Designing a minibinder for a clostridial YolD-like protein

How can a small protein cover greasy side chains while also satisfying the charged and polar groups beside them? That is the problem posed by this site on a YolD-like family protein from Clostridia, where phenylalanine, methionine and valine lie among threonines, glutamates and lysines. The structures and outcomes described here are what a prediction model expects, and real binding may differ.

The target sequence is: MSIQNRAKIFAPCATLKGYEKAIEAKQRIVVDKIELSEETKEFLDMQLNKINNLLLQKKHPIITVVYFQGDNKNIDEKGEYIQFTGMVAKLNVVSRIIQIVEKRIFFDDIYAITGEEIEL

The starting binder, 91 residues long, is: SEEEDEEYKKMKKIYKNIIKNIENEIQKVERELSEVQRRLEEDEDNEELKEKEKELLAKLRFLDIIQIIFTIMYSQFAQAHFFRRRRRRQQ

Folding the sequences together gives this model.
């Protein structure tokens, strides 16, 4: 028996009732990518720097990220938000990619990061 | 101020408890779903089990949304506290 790894969907424009209806119809809720404030971008950059410093110390923190995953390979306007928790494997500041377990996530798609080892 | 820091600690604990409870409920539903799916492999035409699977899948998707919402709220709460503290240090 396998446990399925599911995408966790966030739809900021959807009501709770609307989401329940979509689940019953097995519909995906596709939304626009949310633009972050400059304050939020700064906060995320600080968290990513803290993660990078931990990795330089050979420490691999467990974090939770909420990130945007687009549905169209050529257009990133529509997609879904996914929550994923796992151990940070790598971080590349040049390519701006963080790898959490097997998932590779661009910094620019990150909406939120939480984790006890990275509290600012 | 000390009052702001103490209020932050109290609210942080509330968020962490809510998020933990959601995760525990998700894990419980996942275990129930796995058992139903295992039984369906042995009894594929069981309509009662099919209905239970549908119910558990719907509950799981609802819990996933709630978890994301509280994770975002917690993150925004932490951001607000960080910048409030930074402004205090700059005065």
């Amino acid at each position: 028996m396998s446990i399925q790894n599911r995408a966790k969907i966030f739809a900021p424009c959807a009501t709770l009732k609307g989401y329940e209806k979509a689940i019953e119809a097995k519909q995906r809720i596709v939304v626009d990518k949310i633009e972050l404030s400059e304050e939020t971008k700064e906060f995320l950059d600080m968290q990513l720097n803290k993660i990078n410093n931990l990795l330089l110390q050979k420490k691999h923190p467990i974090i939770t990220v909420v990130y945007f995953q687009g549905d169209n390979k050529n257009i990133d306007e529509k997609g879904e938000y996914i929550q994923f928790t796992g151990m940070v494997a790598k971080l590349n500041v040049v390519s701006r990619i963080i790898q959490i377990v097997e998932k590779r996530i661009f910094f620019d798609d990150i909406y939120a990061i939480t984790g006890e080892e990275i509290e600012l | 101020s000390e009052e702001e820091d103490e209020e932050y600690k109290k609210m942080k604990k509330i968020y962490k408890n809510i998020i933990k409870n959601i995760e525990n409920e998700i894990q419980k539903v996942e275990r129930e779903l796995s058992e139903v799916q295992r039984r369906l492999e042995e009894d594929e035409d069981n309509e009662e089990l099919k209905e239970k699977e549908k119910e558990l899948l719907a509950k799981l998707r609802f819990l996933d949304i709630i978890q994301i919402i509280f994770t975002i709220m917690y993150s925004q709460f932490a951001q607000a506290h960080f910048f409030r503290r930074r402004r205090r240090r700059q005065q």

The binder lays its second helix across the site, while Lys12 and Lys16 on its first helix form salt bridges with the target's Glu119 and Glu116. Each round mutates the current lead, the best binder so far, which at first is the starting design.

Would the binder bind better or worse with glutamine in place of Glu35 and tryptophan in place of Gln79? Far worse, the model predicts. Gln79 hydrogen bonds to the target's Thr40 and rests against Phe43. Tryptophan keeps Phe43 but trades Thr40 for the target's Glu39, and the binder shifts. Since position 35, on the first helix, makes no lasting contact, the bulky ring is the likelier cause. Neither mutation is kept.

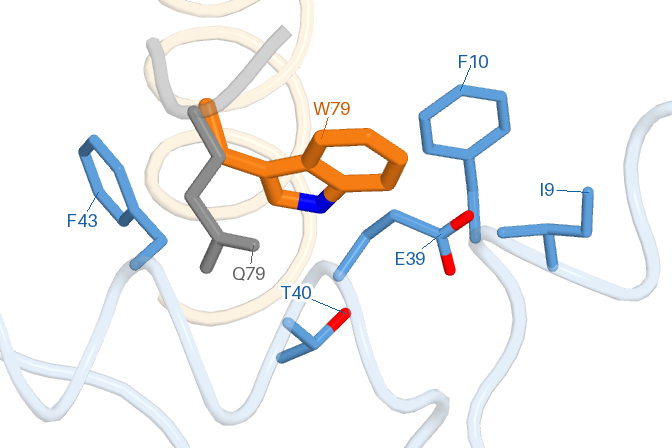
Tryptophan (orange) in place of Gln79 (gray), with target residues including Glu39, Thr40 and Phe43 in blue. Each close-up shows one of several predicted models, with close polar atoms joined by dashes; the description keeps to bonds found in a majority of the models.

Do tryptophan in place of Arg61 and serine in place of Ala78 make this a weaker binder? Not weaker, just about equivalent in the prediction. Arg61 only grazes the target's Ile23, whereas tryptophan lies against its Tyr19, Ile23 and Ile29. Serine, like alanine, hardly reaches the target's Phe43. The contacts do not explain why the added packing brings no gain, and the lead stays.

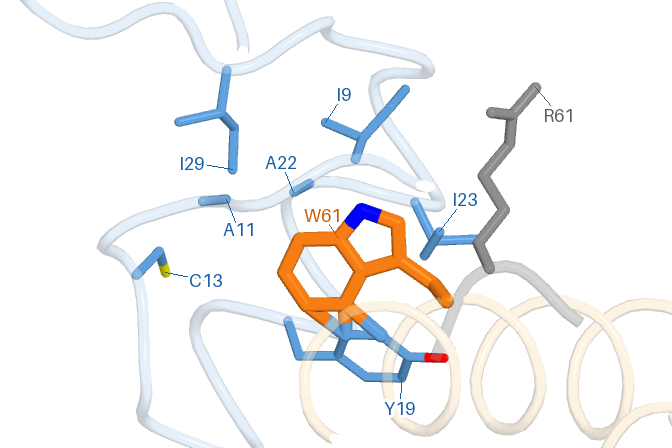
Tryptophan in place of Arg61, with the target's Tyr19, Ile23 and Ile29.

How is recognition altered by glutamate in place of Ala58, arginine in place of Gln67, valine in place of Ile72 and leucine in place of Phe82? Predicted recognition worsens greatly, and the set is dropped. The model cannot place this variant reliably. In the lead, Gln67 hydrogen bonds to the target's Gln83, while Ile72 and Phe82 cover separate hydrophobic patches, so no single mutation can be blamed.

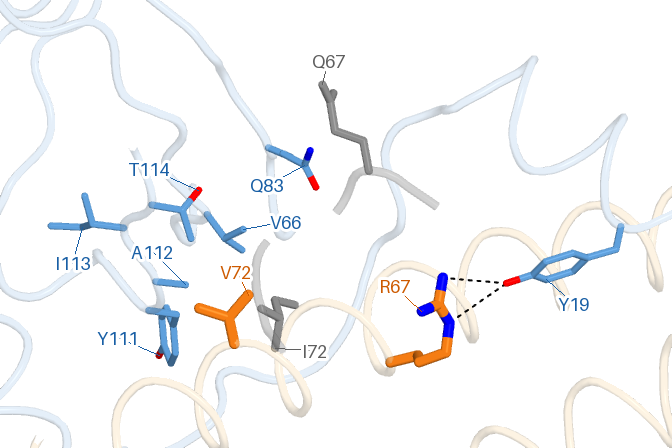
Valine in place of Ile72 and arginine in place of Gln67, with the target's Val66, Gln83 and Tyr111.

Would binding be better or worse with glutamate in place of Lys12, asparagine in place of Ile65, lysine in place of Ile68 and tyrosine in place of Ser75? Much worse, by prediction, with no dependable binding arrangement. Glutamate may repel the target's Glu119, the former partner of Lys12. Lysine brings charge where Ile68 meets the target's Phe10 and Gln83, and tyrosine may crowd the space near its Ala112. The lead is unchanged.

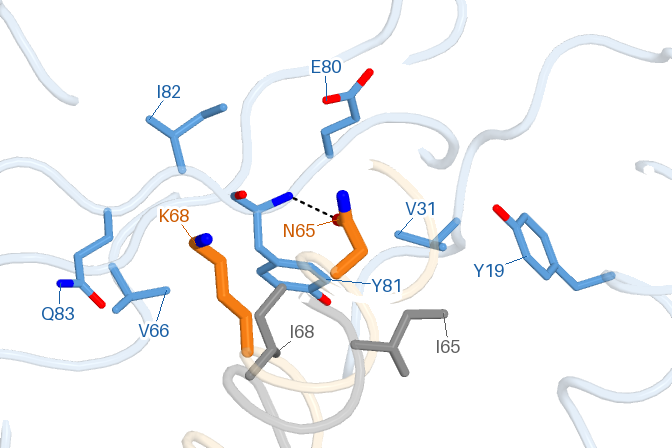
Lysine in place of Ile68 and asparagine in place of Ile65, with the target's Val66, Tyr81 and Gln83.

Is the binder weakened by methionine in place of Arg61, glutamate in place of Gln67, histidine in place of Tyr74 and glutamine in place of Phe83? Yes, it is predicted to be far weaker and is set aside. Methionine reaches the target's Tyr19, and glutamate preserves the hydrogen bond to its Gln83. However, histidine nearly loses the target's Thr114, and glutamine gives up the ring's packing against the target's Glu39, Glu42 and Phe43. Those losses plausibly account for the decline.

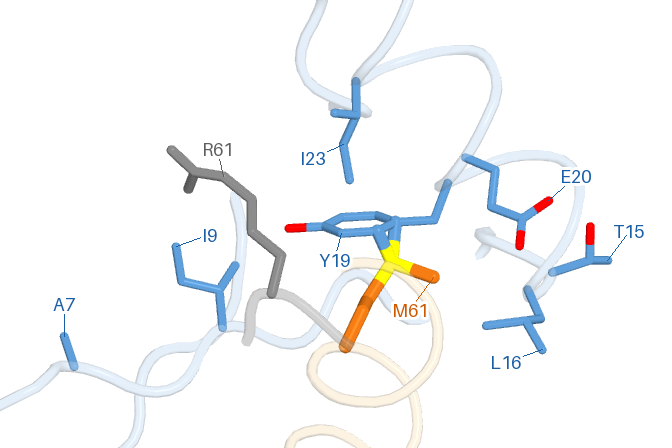
Methionine in place of Arg61, with the target's Tyr19 and Ile23.

What happens to recognition with glutamate in place of Ser34, methionine in place of Ile65, tyrosine in place of Phe82 and serine in place of Arg85? It is expected to stay about the same, so the lead stands. Tyrosine covers the target's Phe43, Met46 and Leu120 just as phenylalanine does, suggesting that either ring suits this patch. Methionine adds contact with the target's Phe10, and serine loses a faint touch on Leu120.

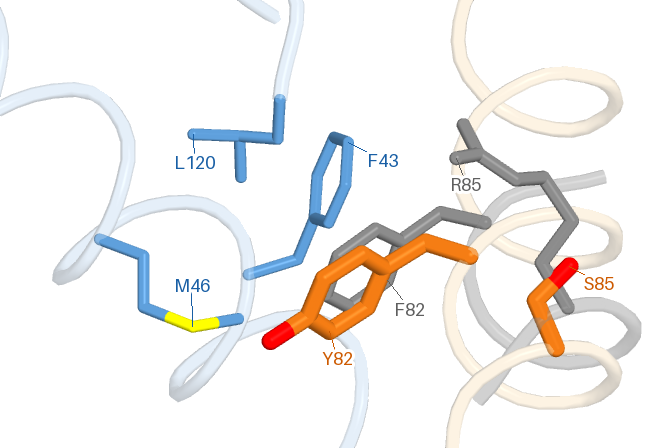
Tyrosine in place of Phe82 and serine in place of Arg85, with the target's Phe43, Met46 and Leu120.

Would the binder do better or worse with asparagine in place of Glu30, glutamine in place of Phe62, phenylalanine in place of Arg85 and lysine in place of Arg87? Neither, its modelled binding is similar. The arginines only brush the target's Leu120 and Glu39, and none of the new side chains holds a contact, so there is probably little to gain or lose. None is carried forward.

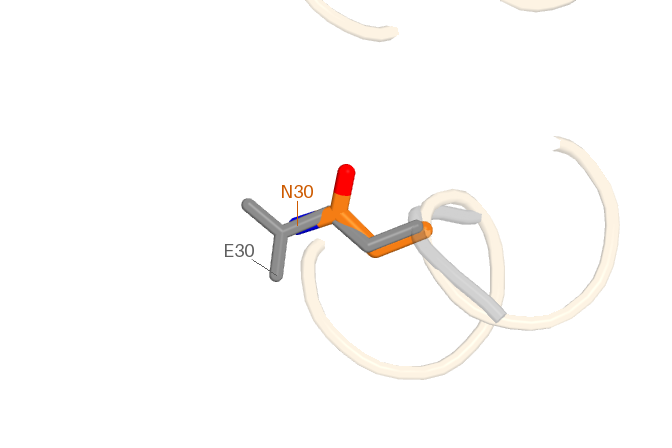
Asparagine in place of Glu30, with the old binder laid onto the new pose and no target residue close enough to draw.

Do lysine in place of Glu23, histidine in place of Thr71, tyrosine in place of Gln79 and lysine in place of Phe83 weaken binding? Yes, severely, according to the model, which finds no convincing fit. In the lead, Thr71 nestles against the target's Val66 and hydrogen bonds to its Gln83. Histidine may be too large there, position 79 again receives a ring, and position 83 loses one. Any of these could contribute, and all are discarded.

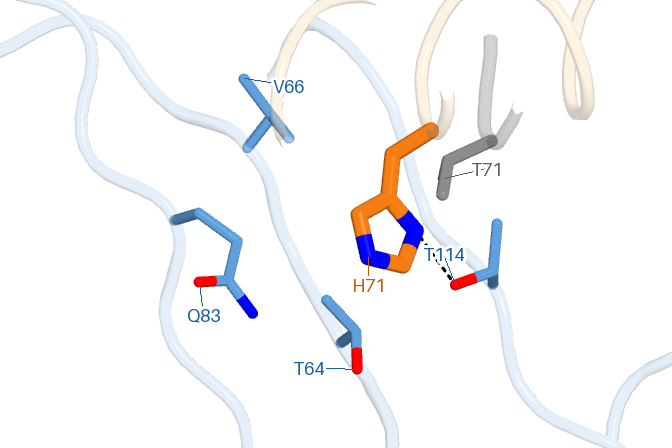
Histidine in place of Thr71, with the target's Thr64, Val66, Gln83 and Thr114.

How do glutamate in place of Leu60 and threonine in place of Ile65 alter recognition? Predicted recognition is essentially unchanged. The binder shifts, but neither second-helix position steadily engages the target before or after, which may be why more polar side chains are tolerated. The current lead remains.

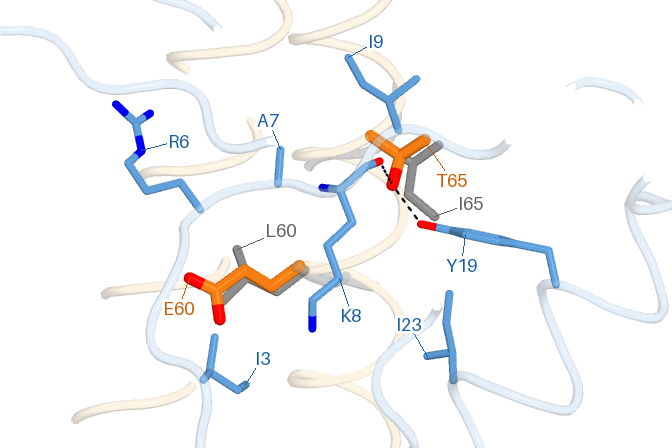
Threonine in place of Ile65 and glutamate in place of Leu60, with the target's Ile9, Tyr19 and Ile23.

Would binding be better or worse with asparagine in place of Gln37 and lysine in place of Arg85? Neither, it is expected to be similar. Both mutations conserve the side chain's chemistry. Position 37 has no lasting partner either way, and position 85 loses only a glancing contact with the target's Leu120. Neither is adopted.

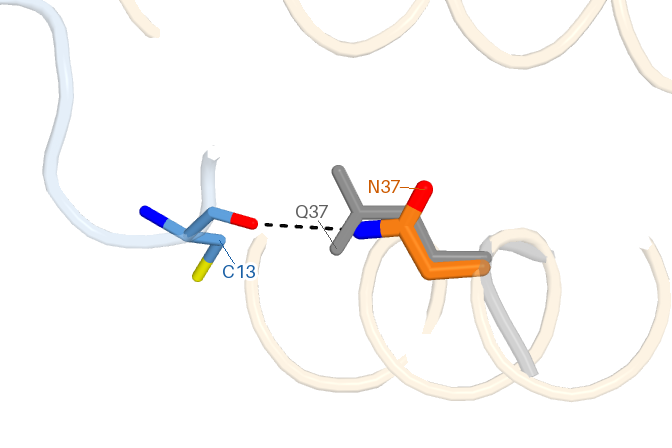
Asparagine in place of Gln37, with the target's Cys13 and the old binder laid onto the new pose.

Does threonine in place of both Ile68 and Ala78 make a weaker binder? Yes, a weaker one in the prediction, so the lead holds. Ile68 leans on the target's Phe10 and Gln83, whereas the smaller, more polar threonine meets its Val66 instead. Position 78 still skims the target's Phe43. Lost packing at 68 seems the likelier cause, despite a new salt bridge between the binder's Glu23 and the target's Arg6.

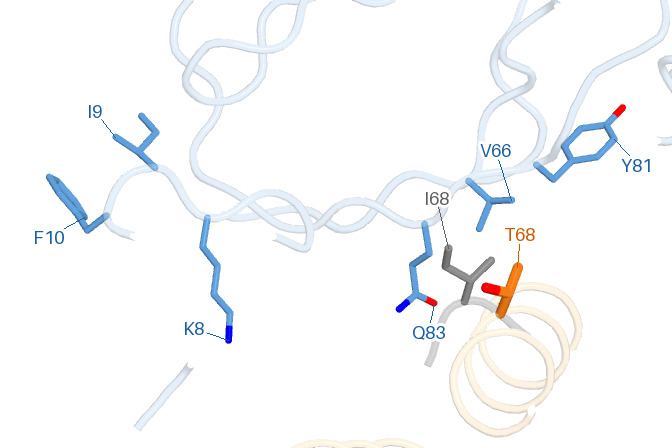
Threonine in place of Ile68, with the target's Phe10, Val66 and Gln83.

How does recognition respond to asparagine in place of Gln37 and methionine in place of Phe83? It is computed to be about the same, and the lead is retained. Methionine keeps the target's Glu39 but lets go of its Glu42 and Phe43. As the binder shifts, its Lys12 pairs with the target's Glu116 and its Ile68 meets the target's Ile82, which may compensate. A ring at 83 thus appears replaceable by a long nonpolar chain.

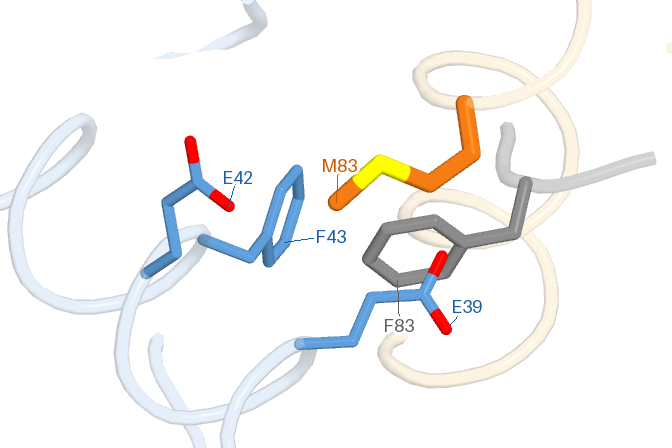
Methionine in place of Phe83, with the target's Glu39, Glu42 and Phe43.

Would the binder bind better or worse with glycine in place of Phe62 and arginine in place of Phe82? Far worse, the model suggests, and it cannot settle on a placement. Arginine brings charge to the greasy patch formed by the target's Phe43, Met46 and Leu120. Phe62 has no stable contact to lose, but glycine could loosen the helix, so both are suspect and neither is kept.

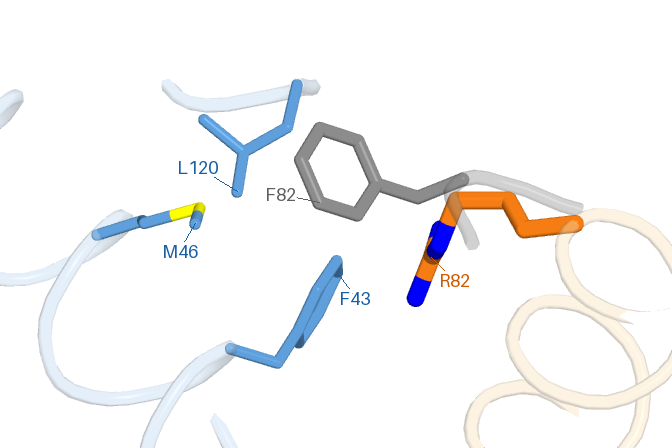
Arginine in place of Phe82, laid onto the earlier design's pose, with the target's Phe43, Met46 and Leu120.

Is binding weakened by leucine in place of Gln67, phenylalanine in place of Ile72, valine in place of Phe83 and alanine in place of Arg86? Yes, predicted binding is far weaker, and the variant is dropped. The binder sits differently, with none of these positions engaged. The hydrogen bond from 67 to the target's Gln83 and the salt bridge from 86 to its Glu42 vanish along with the packing at 72 and 83, so their effects cannot be separated.

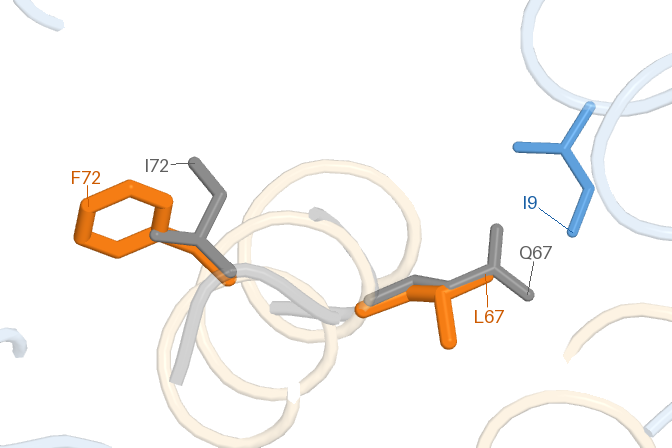
Phenylalanine in place of Ile72 and leucine in place of Gln67, with the target's Ile9 and the old binder laid onto the new pose.

How does valine in place of both Phe62 and Ile72 alter recognition? Predicted recognition improves, and this variant becomes the current lead. Val72 keeps the target's Val66 and Tyr111 while releasing its Phe10, and Val62 comes just within reach of the target's Tyr19 and Ile23. Smaller nonpolar side chains may let the helix settle more comfortably, though the contacts do not show which mutation matters. Val72 also appears in the third round, so that decline probably involves its companions.

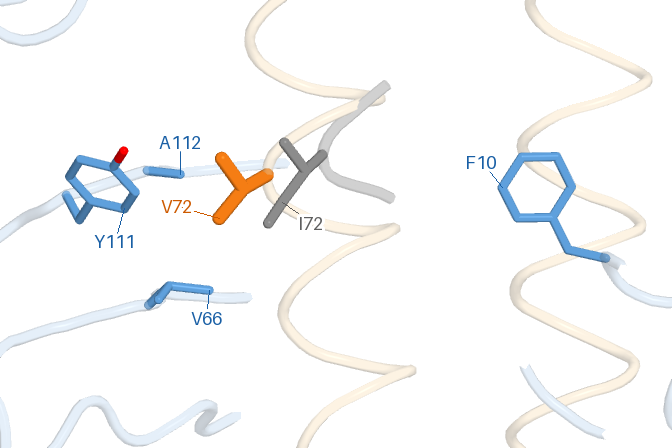
Valine in place of Ile72, with the target's Phe10, Val66, Tyr111 and Ala112.

Would this lead bind better or worse with aspartate in place of Lys54, alanine in place of Ser75, glutamine in place of Ala78 and methionine in place of Gln79? Better, the model predicts, and all four are carried forward. Lys54 has no steady partner, but the oppositely charged aspartate forms a salt bridge with the target's Lys26. Methionine gives up the hydrogen bond to the target's Thr40 yet still lies against Thr40 and Phe43, suggesting that a flexible chain fits where rings may not. Positions 75 and 78 touch the target only lightly. The gain belongs to the set as a whole.

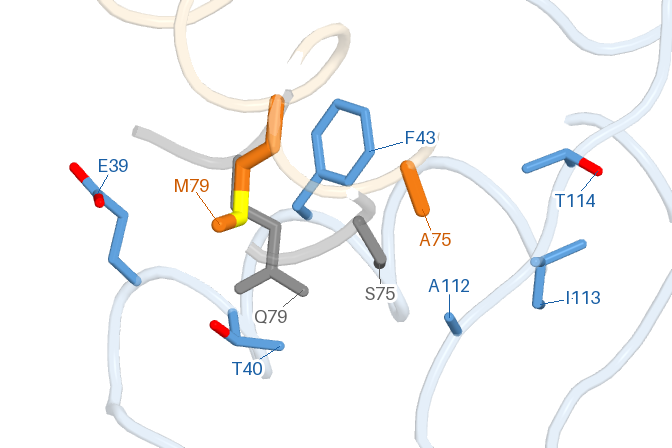
Methionine in place of Gln79 and alanine in place of Ser75, with the target's Thr40, Phe43 and Ala112.

Do tryptophan in place of Asp64 and isoleucine in place of Gln76 make this a weaker binder? Not weaker, just comparable in the prediction, and neither is adopted. Position 64 loses its contact with the target's Lys8, and position 76 its slight touch on the target's Tyr111. New hydrogen bonds from the binder's Tyr8 and Gln78 to the target's Glu119 may offset this.

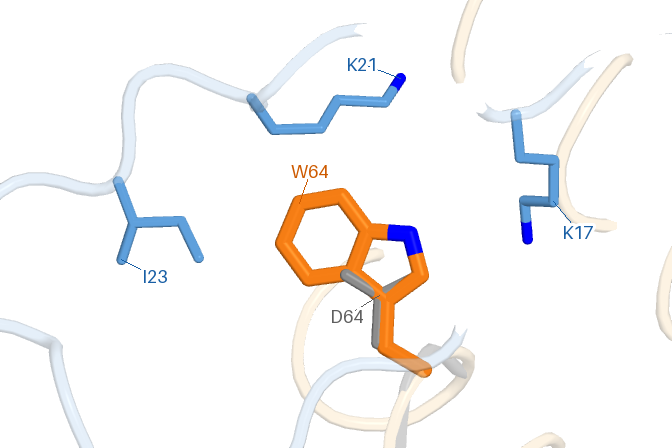
Tryptophan in place of Asp64, with the target's Lys17, Lys21 and Ile23 and the old binder laid onto the new pose.

Which design comes out best? It is the one carrying Asp54, Val62, Val72, Ala75, Gln78 and Met79, which is predicted to bind better than the starting design and has a confidently modelled interface.

Its sequence is: SEEEDEEYKKMKKIYKNIIKNIENEIQKVERELSEVQRRLEEDEDNEELKEKEDELLAKLRVLDIIQIIFTVMYAQFQMAHFFRRRRRRQQ

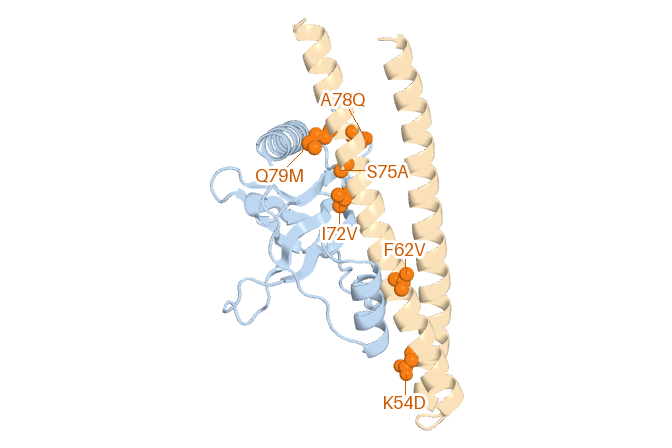
The whole final complex, with the target pale blue, the binder pale orange and the side chains that differ from the start as orange spheres.

What does this target want from a binder? The predictions favor a helix with a largely nonpolar face. Against the target's strands, they favor Ile68 beside the target's Gln83, a small hydrogen-bonding Thr71, a compact Val72 on the target's Val66 and Tyr111, and Tyr74 on its Thr114. Around the target's Phe43, they favor flexible methionine at binder position 79, phenylalanine or tyrosine at 82, and phenylalanine or methionine at 83. Polar partners border this face: the binder's Lys12, Lys16, Asp54 and Arg86 pair with the target's Glu119, Glu116, Lys26 and Glu42 respectively, and the binder's Gln67 hydrogen bonds to the target's Lys8.

The predictions disfavor binders with rings at 71 or 79, polar or charged side chains at 68 or 83, or a charge at 82, although each warning comes from mutations made in combination. Extra bulk at the margins, such as tryptophan at 61 or 64, brings no predicted benefit.